Minibinder design against a Negativicutes phosphotransferase EIIA 2 protein

The target was the phosphoenolpyruvate-dependent sugar phosphotransferase system EIIA 2 from Negativicutes, possibly a single domain of it.

Target sequence: MELTKLLDREHIFLDTRVQSDKDAIHRLGEVLKQSGYINDKYIDAVLSREDEFPTGLQLSQQGIAIPHATPEGNVAENGIAVCRLTEPVYFHSMEDADDTVPVSMIFMLALKDANEHIDMLQKLFTMFQQEEQVEKLLTASTADDFQHAFLSALQ

Starting binder sequence: SYRRFLRVSRRVASEIRRLLARIRDKIPRSIFDRRESLFNQVVDAFDRFVASGARDEKVMSSIMLNFFAVLQIVYWHIN

Here is the predicted structure of the unmutated complex.
């Protein structure tokens, strides 16, 4: 898997605003769709799955979310789209769906097969355990710096 | 806090057990065994940490995050 296509700098949106968790999923999904990575059915699948199995998670520094779904033939290319928000939006908590988490950084994942999804989830949660790595993502000044920090942490 | 760590870890572990039971007969045995093995590794780390009497906040956070990682991996198979 070519890492710069996994998280293309054109799919990184720093210091932006969205109106809600669903709005964030729509905007990140539309970016991946316009780049040819996914179709509309994948976006609908992520919205539906987020309702049933929410991905909001409070880290020591900031809340994050990792919206994703089973590809079911709707993912043409492995990709991630990310936004880092100036104002948090609330996702439901993966700990307890009745609770919400103020989320500032959202990683929408689109991966073609189950093994790649599982590998990615394991790598992401390893990275989330490392406060220094998360701090690099929170303070990155450019999409290039964010991309470098993220892809380096995955290795 | 330590009390939150215990409550969260045990709640998530219980949910993972329920989900594993739900998918046991719906996915290939070798894949199920790998998911169960991953879960058991985190449970073992949790049990050892609790038995040690330690209160290291970074270790508690790591164990909770590993439970959340397993939860998301198992959720993948529910779809």
């Amino acid at each position: 898997m070519e890492l710069t296509k996994l998280l293309d700098r054109e799919h990184i949106f720093l210091d932006t605003r969205v109106q809600s968790d669903k709005d964030a999923i729509h905007r990140l999904g539309e970016v991946l769709k316009q780049s040819g990575y996914i179709n509309d059915k994948y976006i609908d699948a992520v919205l539906s799955r987020e309702d049933e199995f929410p991905t909001g998670l409070q880290l020591s520094q900031q809340g994050i979310a990792i919206p994703h779904a089973t590809p079911e033939g709707n993912v043409a290319e492995n990709g991630i789209a990310v936004c880092r928000l100036t104002e948090p939006v609330y996702f439901h908590s993966m700990e307890d769906a009745d609770d919400t988490v103020p989320v500032s950084m959202i990683f929408m994942l689109a991966l073609k097969d189950a093994n790649e999804h599982i590998d990615m989830l394991q790598k992401l949660f390893t990275m989330f355990q490392q406060e220094e790595q998360v701090e690099k993502l929170l303070t990155a000044s450019t999409a290039d710096d964010f991309q470098h920090a993220f892809l380096s942490a995955l290795q | 806090s330590y009390r939150r760590f215990l409550r969260v870890s045990r709640r998530v572990a219980s949910e993972i057990r329920r989900l594993l039971a739900r998918i046991r007969d719906k996915i290939p045995r070798s894949i199920f065994d790998r998911r169960e093995s991953l879960f058991n590794q985190v449970v073992d780390a949790f049990d050892r940490f609790v038995a040690s009497g330690a209160r290291d906040e970074k270790v508690m956070s790591s164990i909770m995050l590993n439970f959340f990682a397993v939860l998301q991996i198992v959720y993948w198979h529910i779809n």

All structures and binding outcomes here are computed predictions, with no experimental measurement behind them.

With Q72I+W76N, the binder was predicted to be far looser than the template (the best design so far, initially the starting sequence). On the binder's third helix, Q72 had rested against target M94 and F125, and W76 against T70, A114 and H117. The variant had no reliable pose, and either the lost amide or the lost ring could have been responsible.

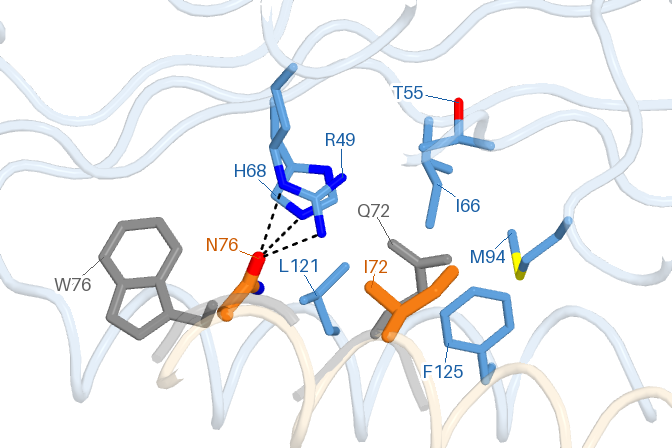
Q72I+W76N near target T55, H68, M94 and F125, with old side chains gray, new ones orange and target residues blue. These views use one predicted model apiece and draw its polar contacts as dashes; the text goes by what most predictions agree on, which may be fewer bonds.

Incorporating Q72W was expected to reduce affinity. No dependable placement emerged, but the bulky indole may have fitted poorly where the slim glutamine had met target M94 and F125.

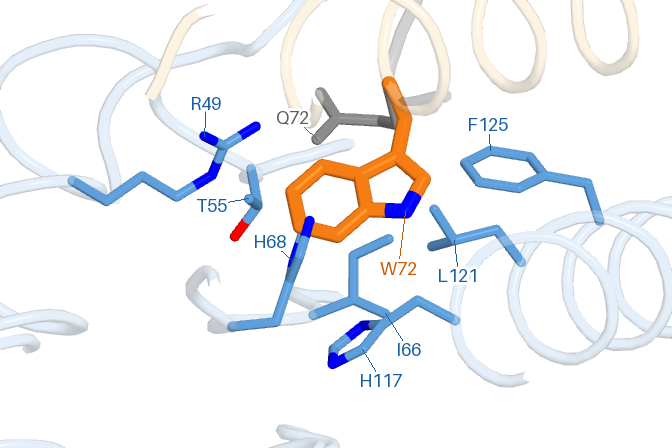
Q72W laid onto the earlier design's pose, near target H68, L121 and F125.

For the R4N+K58S variant, predicted binding deteriorated. R4, on the binder's first helix, had formed a salt bridge with target E95, while K58, on the third, only grazed E131. Both changes removed positive charge near acidic residues, but their effects could not be separated and the new pose was uncertain.

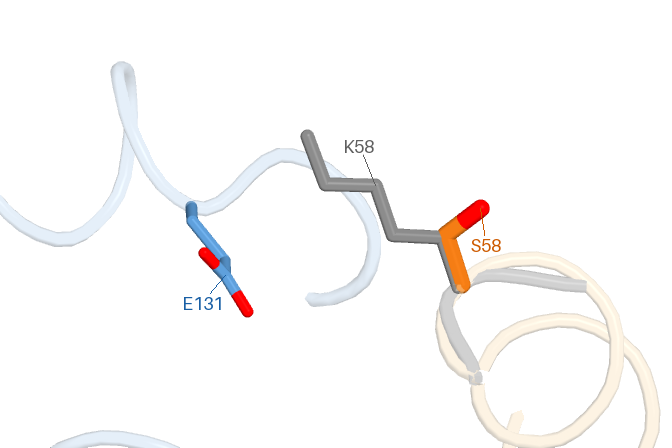
K58S laid onto the earlier design's pose, near target E131.

The prediction for Q72E was impaired binding. Glutamate kept the shape of glutamine but added a charge beside the nonpolar target residues M94 and F125. The cost of shedding water from that charge was a plausible cause, although the complex could not be modelled with confidence.

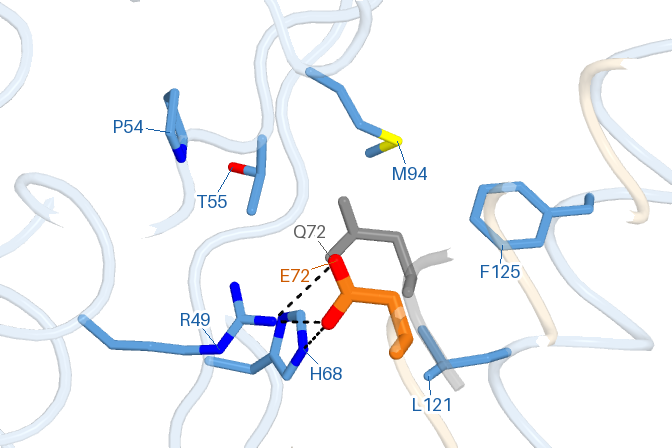
Q72E near target H68, M94 and F125.

With V8F+R11Y, the binder was predicted to be much looser than the template. On the first helix, V8 had leaned on target E95 and R11 had made a salt bridge with D96. The variant lacked a trustworthy pose, and aromatic rings may have suited this acidic loop less well than a small side chain and a positive one.

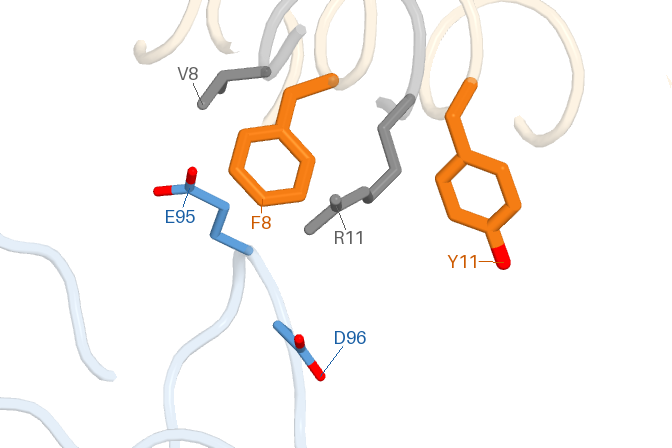
V8F+R11Y near target E95 and D96.

Incorporating R11A+L65E was expected to reduce affinity sharply. Alanine could not keep R11's salt bridge with target D96. Glutamate replaced a third-helix leucine that had packed against L57, F125 and Q129, bringing charge to a largely hydrophobic patch. Either could have hurt, and no firm pose was available to distinguish them.

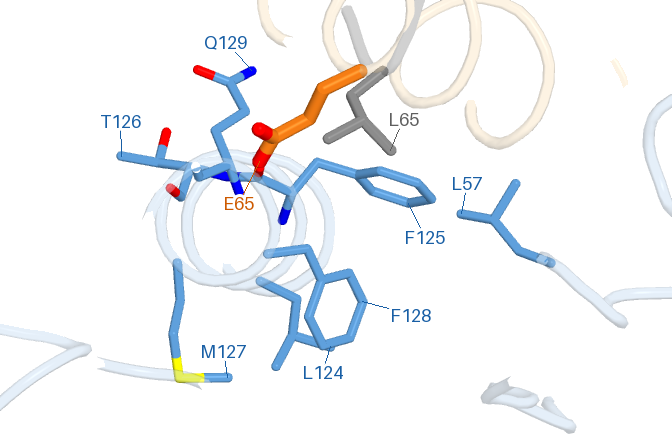
L65E laid onto the earlier design's pose, near target L57, F125 and Q129.

For the S62D variant, predicted binding deteriorated greatly. S62, on the third helix, had hydrogen-bonded to target Q129. The new contacts were unresolved, but the size of the drop from one change suggested that a larger, negatively charged side chain was poorly tolerated there.

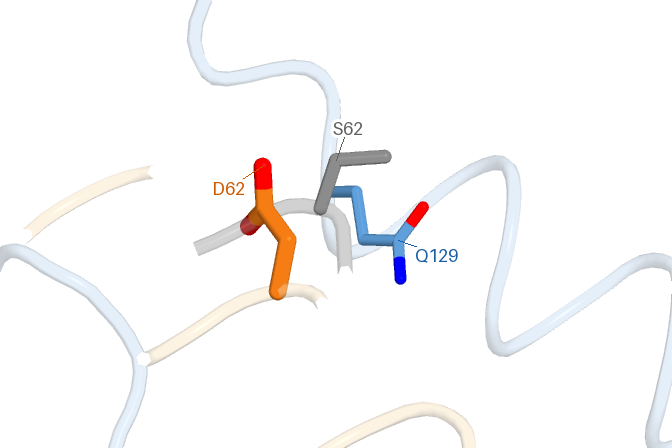
S62D near target Q129.

The prediction for L65K+W76M was severely impaired binding. Lysine brought a charge to the leucine's site by target L57 and F125, and methionine replaced the flat ring on T70, A114 and H117 with a flexible chain. The variant could not be placed reliably, and neither change could be blamed individually.

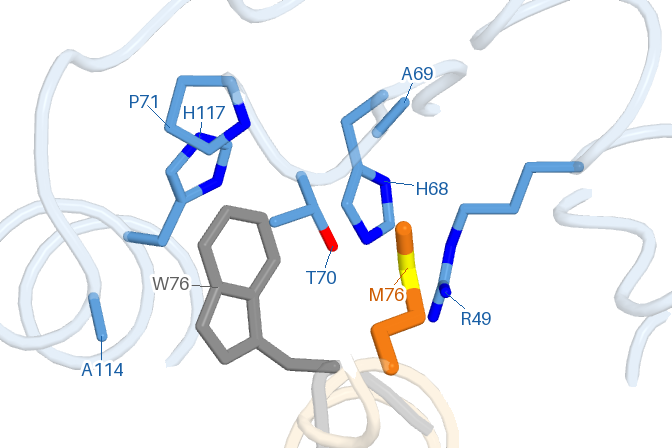
W76M laid onto the earlier design's pose, near target T70, A114 and H117.

With L65A+A69V, the binder was predicted to be looser than the template. Both original residues had touched target F125 from neighbouring turns of the third helix. The pose was uncertain, but valine, which is short and less suited to helices, may have failed to make up for the lost leucine. The starting sequence remained the template.

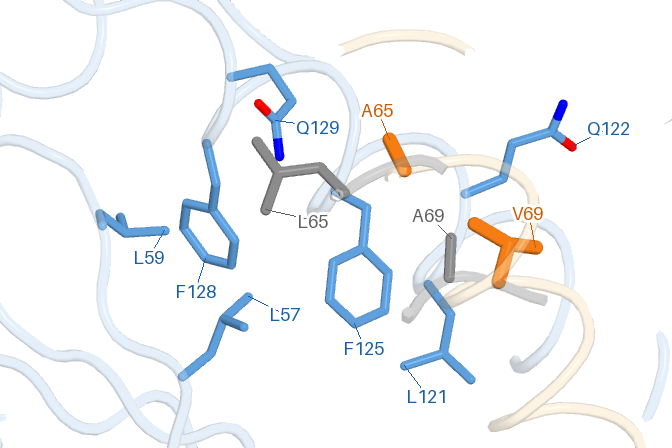
L65A+A69V near target L57, L121, F125 and Q129.

Incorporating A69L+W76Y was expected to boost affinity, and this variant became the template. Where A69 had touched only target F125, leucine also reached L121 and Q122 on the same target helix, while binder I73 lost its contacts with those residues. Y76 kept the tryptophan's packing on T70, A114 and H117. Fuller coverage by the leucine was a reasonable explanation, though the two changes were not tested apart.

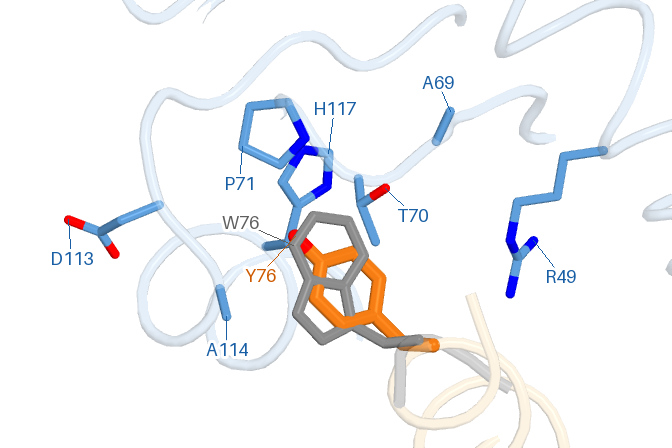
W76Y near target T70, A114 and H117.

For the S61R+M64K variant, predicted binding improved, and both changes were carried forward. Neither third-helix position had made a steady contact before. R61 now lay against target S60 and formed a salt bridge with E131, K64 still had no stable partner, and binder Y76 picked up P71. The new charge pair may have helped, but an indirect contribution from K64 could not be excluded.

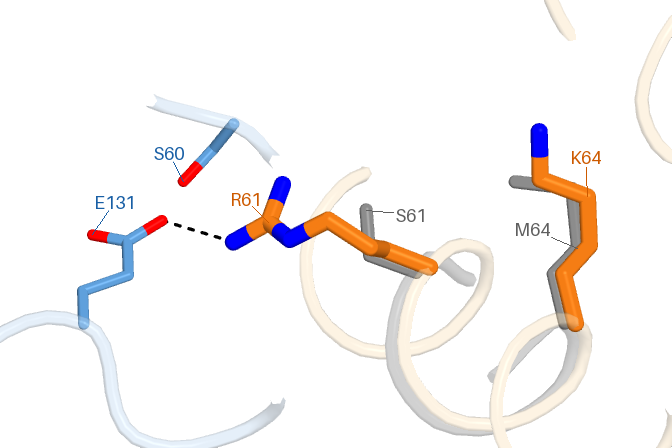
S61R+M64K near target S60 and E131.

The prediction for L65A was greatly impaired binding. Alanine kept the contact with target Q129 but no longer reached L57 or F125, and extra packing of binder R11 on D96 did not compensate. Tested alone, this change suggested that position 65 needed enough nonpolar bulk to span the target's strand at L57 and its helix at F125.

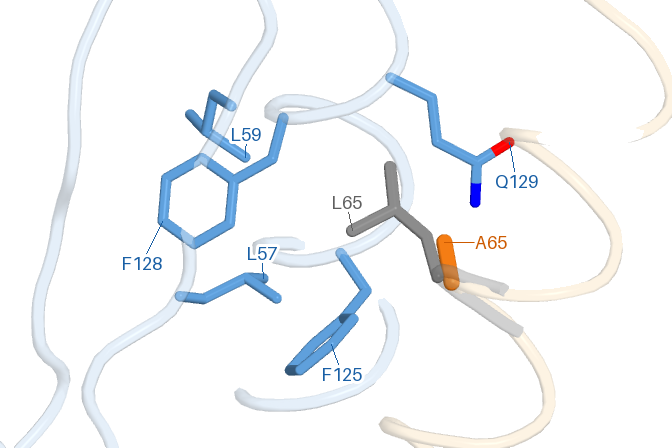
L65A near target L57, F125 and Q129.

With R4V, the binder was predicted to be about on par with the template, and the change was not kept. In this template R4 only brushed target E95, and valine made no lasting contact. Binder Y76 also slipped off P71. Neither contact appeared to matter much in this setting.

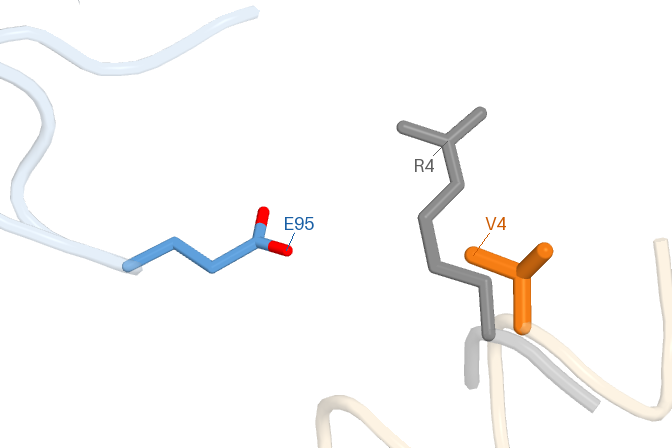
R4V near target E95.

Incorporating Y75R was expected to raise affinity, and it joined the template. Near the end of the third helix, Y75 had packed on target F53 and made a backbone hydrogen bond to R49. Arginine kept the F53 contact and hydrogen-bonded to the backbone of M94 instead. Binder Q72 regained a contact with F125, while Y76 lost P71. Arginine probably suited the site because it could lie along an aromatic ring and still reach a backbone carbonyl with its tip.

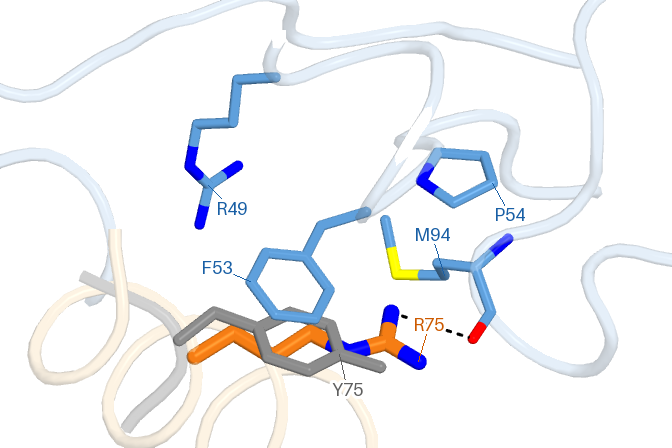
Y75R near target R49, F53 and M94.

For the N66F+I73T variant, predicted binding deteriorated steeply. On the third helix, F66 merely packed on target Q129, to which N66 had hydrogen-bonded. T73 kept the isoleucine's contact with I118 and added L121. Elsewhere, binder F68 and Q72 came off F125, and R11 traded its D96 salt bridge for a hydrogen bond to the E95 backbone. Binder I31 and R34 newly touched A114 and I118, respectively. These scattered differences suggested that the binder had shifted, though which change moved it was unclear.

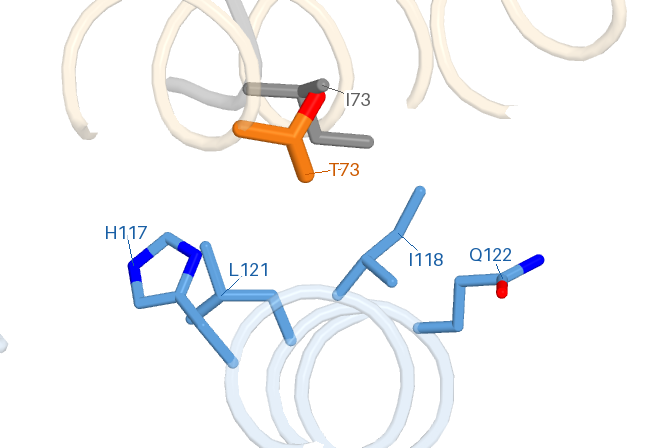
I73T near target I118 and L121.

The prediction for L65I+Y76E was heavily impaired binding. L65 had by now been covering target L57, F125, F128 and Q129, and isoleucine kept only F125 and Q129. Y76 had covered T70, A114, H117 and I118, and glutamate kept only H117. Binder F68 and Q72 again left F125, and R11 lost its salt bridge. Isoleucine branches closer to the backbone than leucine, so shape may have mattered at 65, alongside the loss of the ring at 76.

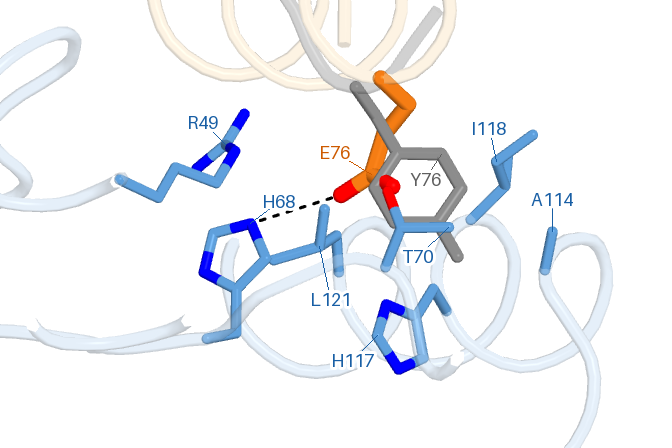
Y76E near target T70, A114, H117 and I118.

With F68Y+N79Q, the binder was predicted to be roughly as tight as the template, which stayed as it was. On the third helix, Y68 retained the phenylalanine's packing on target L57, M94, E95 and F125 and added a hydrogen bond to E95. At the binder's C-terminus, N79 had packed on F53 and made a backbone hydrogen bond to R49, whereas Q79 only skimmed R49 and E52. Binder R75 took up a backbone hydrogen bond to R49. Gains and losses may have cancelled, or each may have been minor.

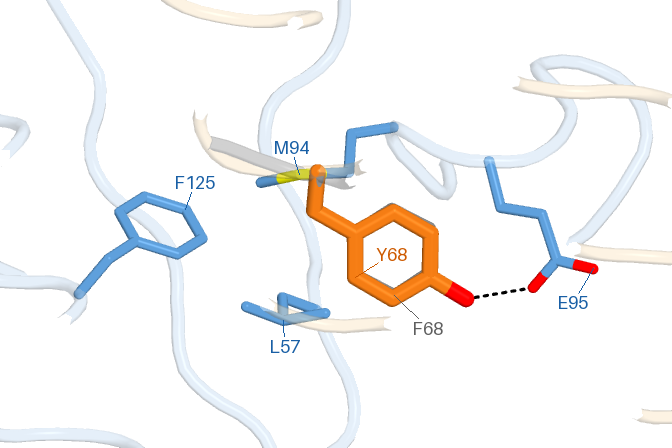
F68Y near target L57, M94, E95 and F125.

Incorporating R61L+S62A was expected to lower affinity. Leucine gave up the salt bridge with target E131 and hardly reached S60, while alanine touched Q129 without serine's hydrogen bond. Binder L65 gained a contact with L59. The result was consistent with this end of the helix favoring polar partners, without showing which loss mattered more.

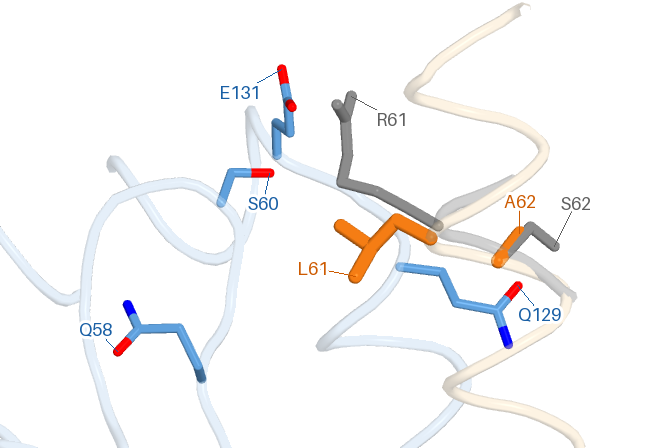
R61L+S62A near target S60, Q129 and E131.

For the L65V+Y76H variant, predicted binding deteriorated markedly. Like isoleucine, valine held target F125 and Q129 but lost L57 and F128. Histidine kept A114, H117 and I118 but lost T70, and binder F68 and Q72 once more left F125. Both side chains were smaller than those they replaced and may have underfilled their sites, though the damage could not be assigned to either alone.

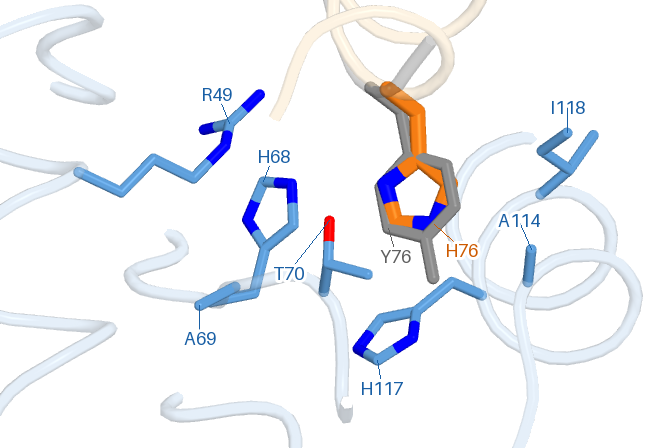
Y76H near target T70, A114, H117 and I118.

The best design carried S61R+M64K+A69L+Y75R+W76Y. It was predicted to bind far better than the starting design, with a confidently modelled interface.

Final binder sequence: SYRRFLRVSRRVASEIRRLLARIRDKIPRSIFDRRESLFNQVVDAFDRFVASGARDEKVMRSIKLNFFLVLQIVRYHIN

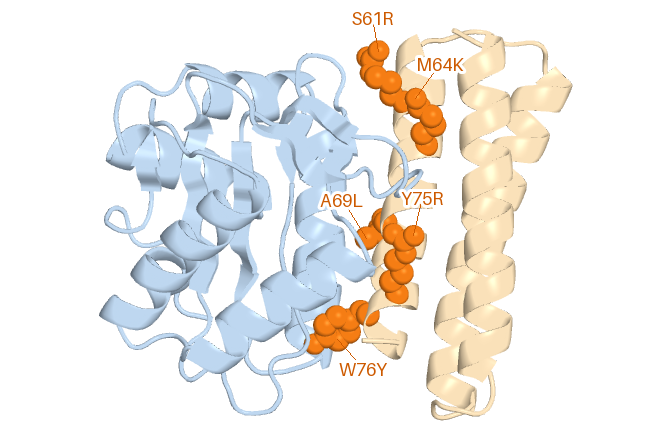
The whole final complex, with the target pale blue, the binder pale orange and side chains that differ from the start as orange spheres.

The predictions favored a binder whose third helix covered the hydrophobic surface around target F125. Leucine at binder position 65 had the clearest support, reaching L57, F125 and F128. Every variant that replaced it fared worse, although only alanine was tested alone. The surrounding packing came from an aromatic ring at 68, leucine at 69, neutral glutamine at 72 and isoleucine at 73. Position 76, facing target T70, A114 and H117, appeared to suit tyrosine or tryptophan, though its other replacements always came with a second change.

Around that core, the predictions favored polar partners: arginine at binder position 61 for target E131, serine at 62 and asparagine at 66 for Q129, and arginine at 75 for F53 and the M94 backbone. On the first helix, V8 and R11 met the acidic E95 and D96 loop and were best left in place, while R4 appeared dispensable. The changes to avoid were alanine at 65, aspartate at 62, and tryptophan or glutamate at 72. On the weaker evidence of paired changes, so were charged or beta-branched residues at 65 and smaller side chains than tyrosine at 76.